Student: An aspartate on the target, a RanBP2-type domain-containing protein from Fusarium, sits ringed by tyrosine, arginine and lysine side chains from a 76-residue minibinder.

The target is: MPKPAPTTTIRDDHKYWKCKQSFVGGRTCNEKNEMSEKQCPSCGSKRDVEDEALDVYMRKIGTLFKTDTTNGTEWWHHGPSPVDPLNDLSAIK

The starting binder is: SDEYDNFDEYELQILLNRIWKKVTKENAGKSPEEVAKRMIKGMRAAGMSKATMKRGVAYMKGRKPKAIVDLIDKLL

Predicted starting complex, target first:
């Protein structure tokens, strides 16, 4: 099954990111950061491949696919938008 | 010669992260120098030329721990 093409466009619901940087010993950072923070304030890592895109509810909506090492452009895979719990309540009736 | 491998940016970045995760998990308690040597060994085992490993160092700067990345750069 082909994967969706990665994009440099930041989707409207892509509000945060989770640092997935690994440390010696196998620990993962897992710090959640605003998209305006391009470097994790907890561990110091720039956003890196496999870091997670998060929505406003901190749900995973994608992953960082690659960076352009020349200009720092980031390419993201975004998955399906999770159902907004507030919007979905009206459909449950 | 210059470069014999065909690692594009995506392939290089994903492969480096796979190697990094394996090295960091398997070498708990090891010095930065030992981790750096293990990382280089992994990069060579994956078929990276020296030129490709230098590209990998440039990518890893600011992402992986500075002490280890600087040692990799020094030892290449």

Tutor: That is the target's Asp48. None of these binders has been made or assayed; structures and outcomes alike are computed. Each mutant is compared with the template, the best design up to that point.

Student: The binder's Asn17, in helix 1, only grazes the target's Asp48 and Val49. Is the binder worse after N17H?

Tutor: No, it is predicted to bind better, and becomes the template. His17 packs against the target's Val49 and Glu50, though the salt bridge from binder Lys21 to Glu50 is lost. The ring probably covers surface that asparagine hardly reaches.

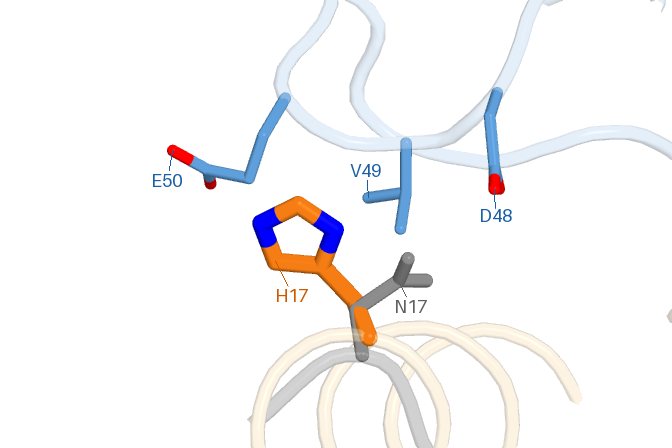
N17H, with the old side chain gray, the new one orange, and target Asp48, Val49 and Glu50 blue. In every panel, a dashed line is a polar contact in that particular model; the text counts only contacts that most of the models share.

Student: The binder's loop residue Arg63 lies against target Lys46 and Asp48 and hydrogen-bonds to Gln21, Ser45 and Arg47. Is R63Y likely to hurt?

Tutor: Yes, the prediction is that it hurts badly. Tyrosine still packs there, but the bonds to Ser45 and Arg47 disappear, as does the backbone bond from binder Gly62 to Lys46. A rigid, neutral ring seems a poor substitute for a flexible cation beside Asp48.

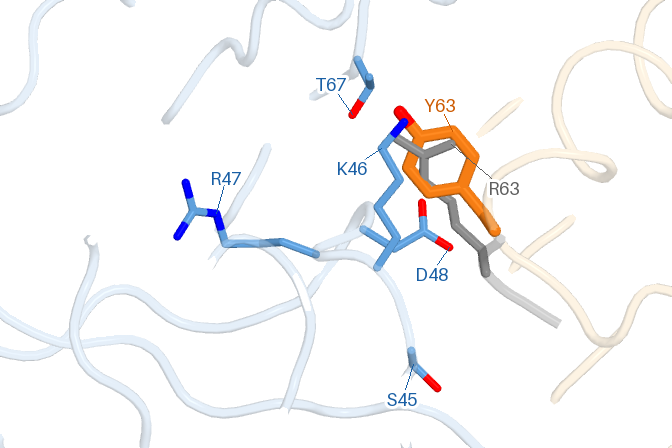
R63Y beside target Ser45, Lys46, Arg47 and Asp48.

Student: Binder Gln13, in helix 1, rests on target Val49, Lys66 and Thr67 and bonds to Thr67's backbone. Does Q13T compromise recognition?

Tutor: Yes, modelled recognition is severely compromised. Threonine only skims those residues, and is probably too short to reach the strand's backbone.

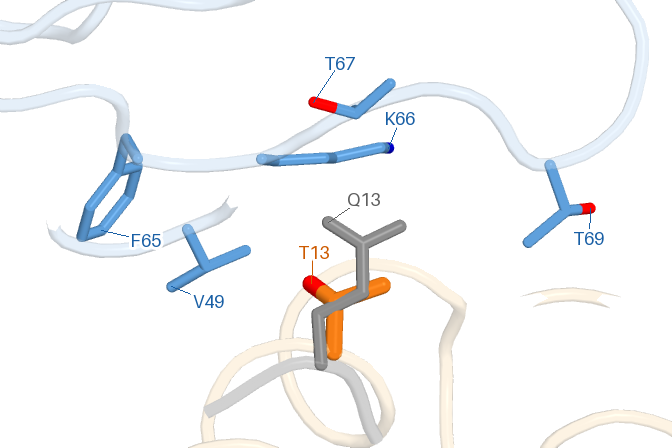
Q13T with target Val49, Lys66 and Thr67.

Student: Binder Tyr10, in helix 1, leans on target Phe65 and Lys66, while the binder's loop residue Lys61 brushes target Lys46. Is Y10F+K61I a stronger binder?

Tutor: No, it is predicted to be far weaker. No reliable bound arrangement emerges, and neither mutation can be blamed alone.

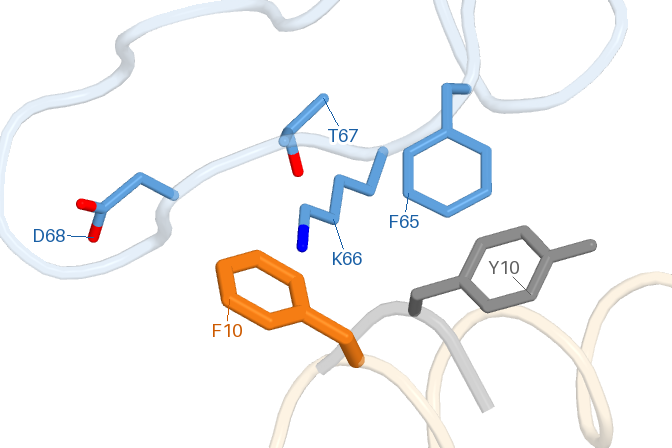
Y10F near target Phe65 and Lys66.

Student: Is the binder worse after Y10I alone, at that same contact with Phe65 and Lys66?

Tutor: Yes, computed binding is much worse, again without a trustworthy complex. Isoleucine branches close to the backbone, which may suit this helical position poorly.

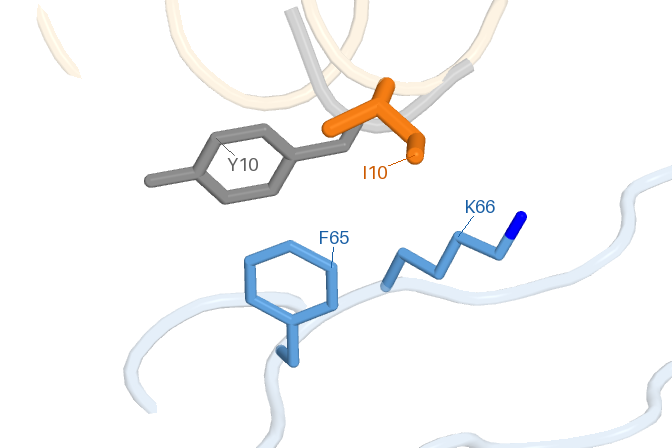
Y10I beside target Phe65 and Lys66.

Student: Binder Thr24, in helix 1, touches target Phe23 and Val24 and makes backbone hydrogen bonds with Gly25 and Gly26. Is T24A likely to hurt?

Tutor: No, it is expected to help, and the template takes it on. Ala24 keeps just the backbone bond to Gly25, so the contacts do not explain the gain. Alanine's preference for helices may contribute.

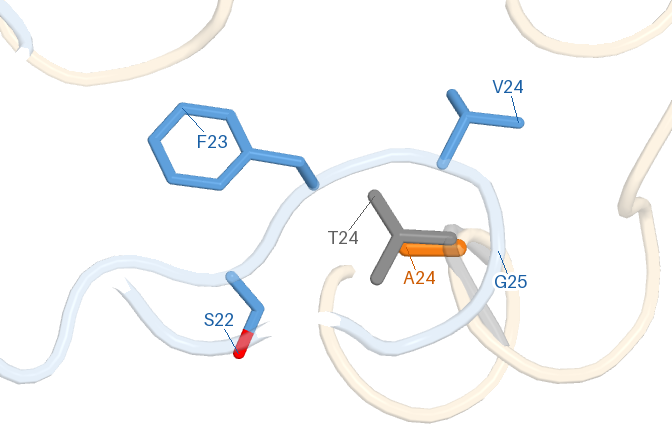
T24A with target Phe23, Val24 and Gly25.

Student: Next door, binder Lys25 hardly reaches target Gly25 and Gly26. Does K25A compromise recognition?

Tutor: No, predicted recognition is essentially unaffected, and the template stays. Alanine's contact is equally marginal, suggesting that the lysine contributes little.

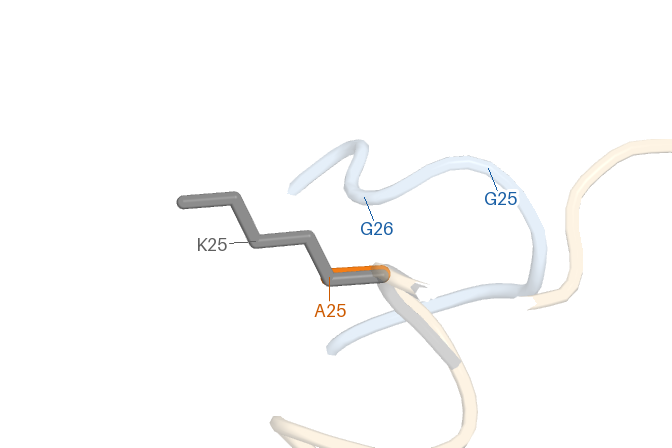
K25A near target Gly25 and Gly26.

Student: Binder His17 now packs against target Val49 and Glu50 and hydrogen-bonds to the latter, while binder Ala24 bonds to target Gly25. Is H17N+A24V stronger?

Tutor: No, it is modelled as far weaker. Asn17 loses histidine's contacts, while Val24 gains packing against target Phe23 and Val24. Losing the ring and restoring a branched side chain could both cost something, but this mutant cannot separate them.

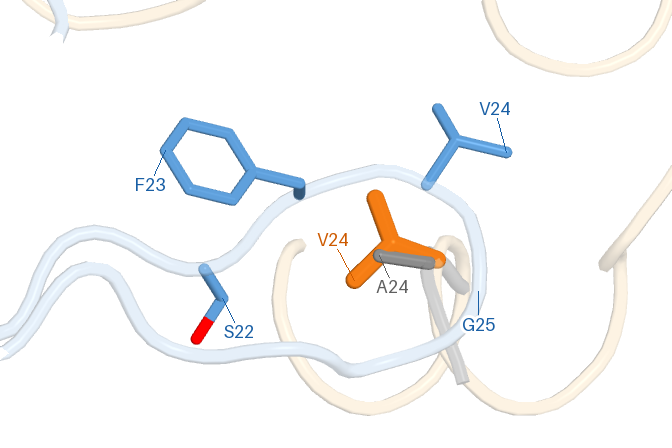
A24V beside target Phe23, Val24 and Gly25.

Student: Binder Leu75, in helix 4, has no lasting contact with the target. Is binding worse after L75M?

Tutor: No, it is predicted to be about the same, probably because methionine also stays clear of the interface. The mutation is not kept.

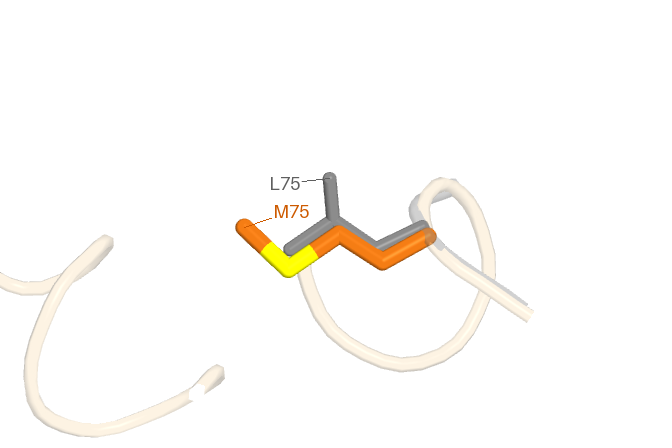
L75M, with no target residue close enough to draw.

Student: Back at binder Arg63, which lies along the target loop from Ser45 to Asp48, is R63L likely to hurt?

Tutor: Yes, it is expected to hurt greatly, and no dependable pose appears. Like tyrosine, leucine lacks arginine's charged, hydrogen-bonding tip, which this site seems to need.

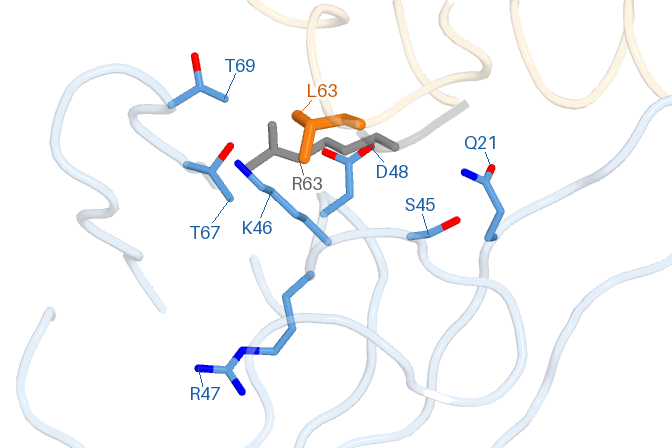
R63L with target Gln21, Ser45, Lys46, Arg47 and Asp48.

Student: The binder's loop residue Gly29 grazes target Val24. Does G29Y compromise recognition?

Tutor: No, computed recognition is about the same, and glycine stays. Tyr29 finds no steady partner, and binder Val35 loses its contact with Val24 at no evident cost.

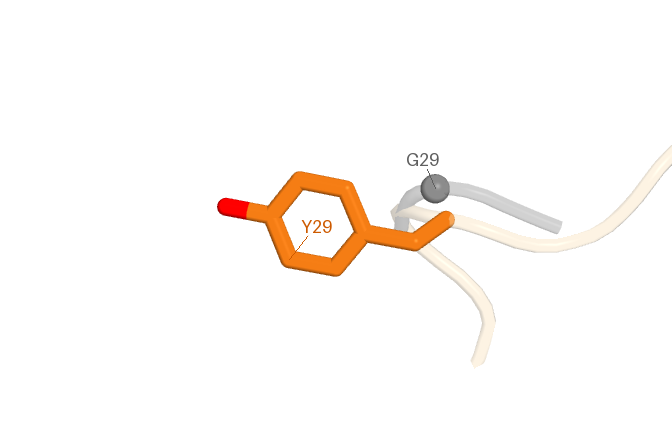
G29Y, with no target residue within drawing range.

Student: Binder Ala58, in helix 3, makes no consistent target contact. Is A58E stronger?

Tutor: No, it is predicted to bind about as well, and is not adopted. Glutamate makes no steady contact either, so its charge probably goes unused.

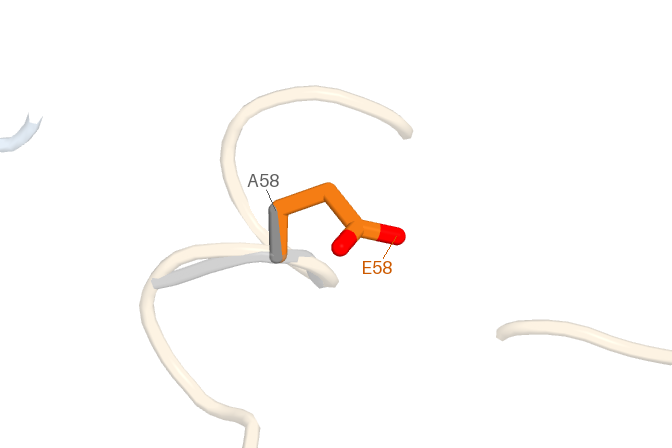
A58E, with no target residue near enough to show.

Student: Is the binder worse after Y10A removes the ring resting on target Phe65 and Lys66?

Tutor: No, modelled binding is about the same, though the template keeps tyrosine. Alanine still touches both residues. The ring therefore looks dispensable, and isoleucine's problem is more plausibly its shape.

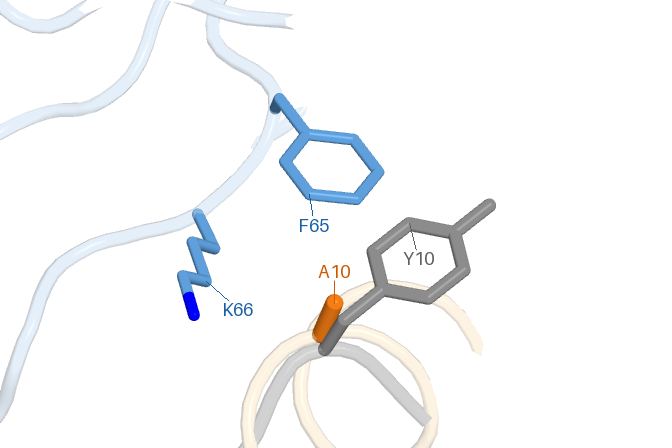
Y10A against target Phe65 and Lys66.

Student: In helix 1, binder Glu9 hydrogen-bonds to target Thr69 and lies against the like-charged Asp68, while binder Arg18 brushes target Glu50. Is E9R+R18N likely to hurt?

Tutor: Yes, predicted binding suffers heavily, with no credible complex. Arginine near Asp68 looks attractive on charge alone, but may forfeit the bonds to Thr69. R18N could also be responsible.

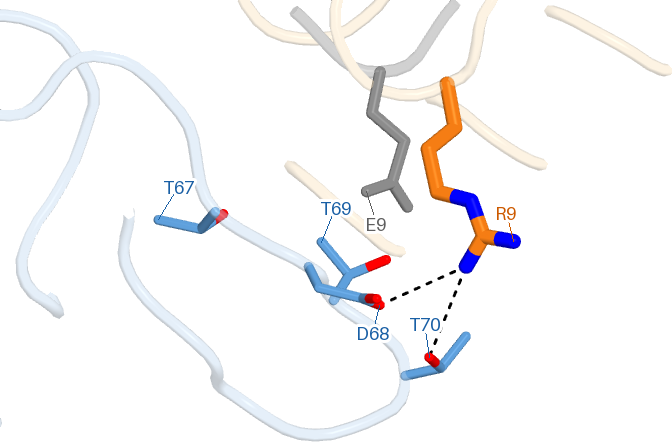
E9R near target Asp68 and Thr69.

Student: Also in helix 1, binder Leu15 has no steady target contact, and Lys25 skims target Gly25 and Gly26. Does L15A+K25A compromise recognition?

Tutor: No, predicted recognition improves, and both mutations enter the template. The contacts are unchanged and offer no explanation. Since K25A alone is neutral, the gain presumably comes from L15A or the combination, perhaps through how the helix settles.

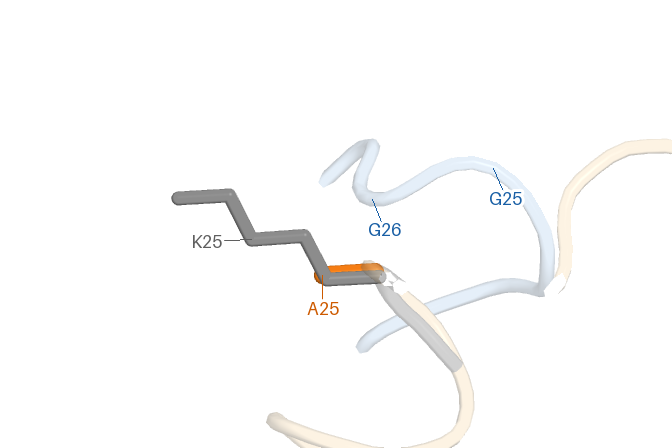
K25A alongside target Gly25 and Gly26.

Student: Binder Gln13 still reaches target Val49, Lys66 and Thr67. Is the Q13Y mutant stronger?

Tutor: No, it is computed to be far weaker. Tyr13 bonds to target Asp48 and touches Val49, but abandons Lys66 and Thr67. Together with Q13T, this suggests that glutamine's bond to the Thr67 backbone matters.

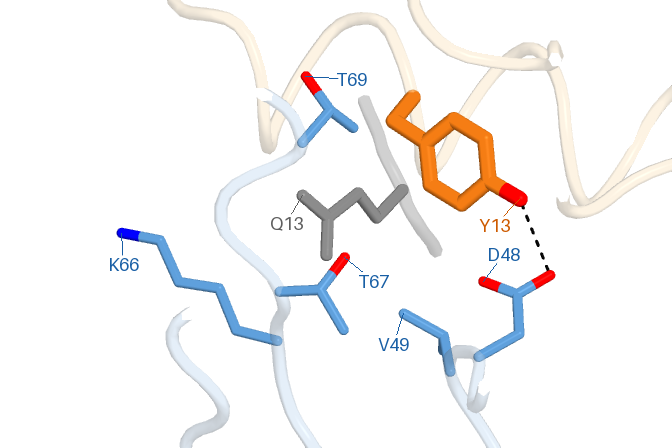
Q13Y with target Asp48, Val49, Lys66 and Thr67.

Student: Binder Tyr59, in helix 3, rests on and hydrogen-bonds to target Asp48, and binder Lys61 grazes target Lys46. Is binding worse after Y59A+K61Y?

Tutor: Yes, it is predicted to be much worse, with no reliable pose. Alanine cannot supply tyrosine's hydroxyl, a plausible cost, though K61Y may contribute too.

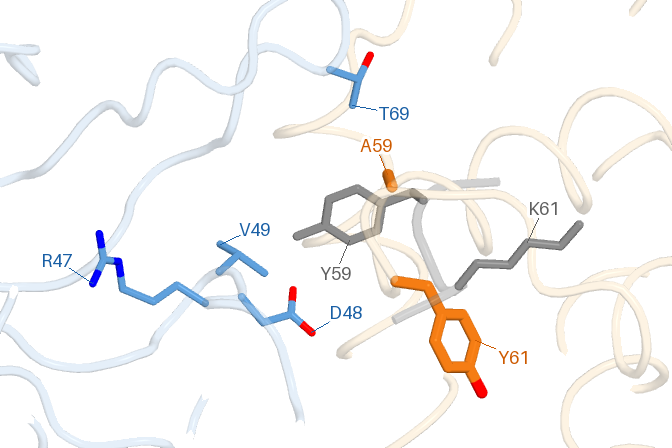
Y59A+K61Y laid onto the earlier design's pose, near target Arg47, Asp48, Val49 and Thr69.

Student: Binder His17 covers target Val49 and Glu50. Trp20, a helical turn along, bonds to target Gln21 and Ser22 and touches Val24. Is H17I+W20N likely to hurt?

Tutor: Yes, the expected damage is large, and no convincing complex forms. Removing both rings probably strips packing from helix 1, but their shares are unknown.

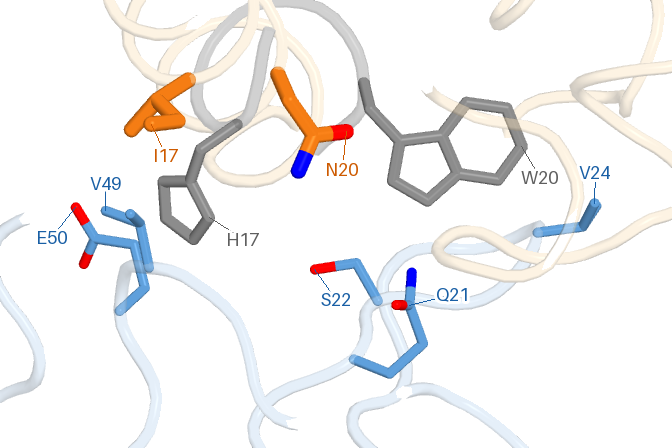
H17I+W20N with target Gln21, Ser22, Val24, Val49 and Glu50.

Student: Binder Glu9 bonds to target Thr69, and binder Tyr59 to target Asp48. Does E9Y+Y59E compromise recognition?

Tutor: Yes, modelled recognition is badly compromised. Tyr9 has no steady contact, and Glu59 bonds to Thr69 instead of Asp48. Losing the original bonds and bringing an acid near Asp48 may both matter.

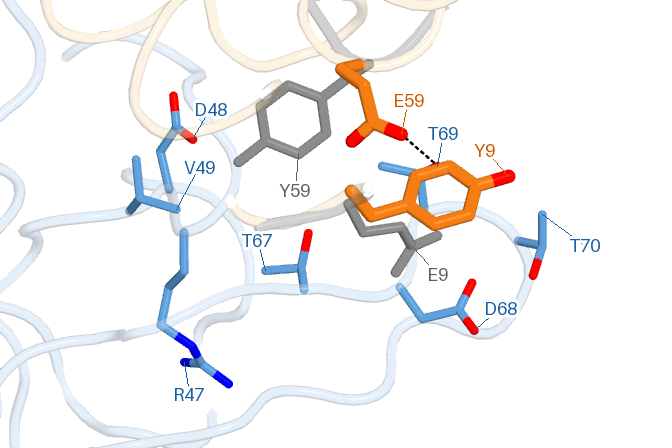
E9Y+Y59E near target Asp48, Asp68 and Thr69.

Student: Which design comes out best overall?

Tutor: The one carrying L15A+N17H+T24A+K25A, predicted to bind far better than the start, with a confidently modelled interface.

Its sequence is: SDEYDNFDEYELQIALHRIWKKVAAENAGKSPEEVAKRMIKGMRAAGMSKATMKRGVAYMKGRKPKAIVDLIDKLL

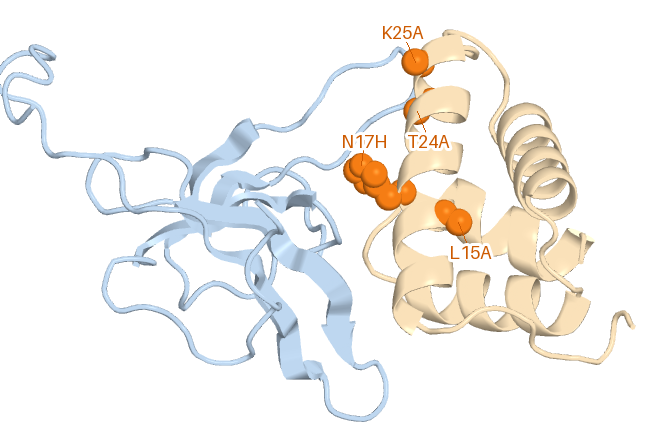
The whole final complex, target pale blue and binder pale orange, with side chains that differ from the start as orange spheres.

Student: What does this target want from a binder?

Tutor: The predictions favor hydrogen-bond donors and positive charge around the target's Asp48, supplied by binder Tyr59, Arg63 and Lys64, with Gly62 pairing backbones with target Lys46. Along binder helix 1, they favor glutamine at 13 to reach target Thr67, histidine at 17 over target Val49 and Glu50, and small alanines at 24 and, jointly, at 15 and 25. Binder Glu9 and Trp20 look worth keeping for their hydrogen bonds, although, like Tyr59, they change only in double mutants.

Binder position 10 accepts tyrosine or alanine, and the mutations at 29, 58 and 75 matter little. The predictions argue against isoleucine at 10, a shorter or aromatic residue at 13, and a neutral, bulky replacement for Arg63.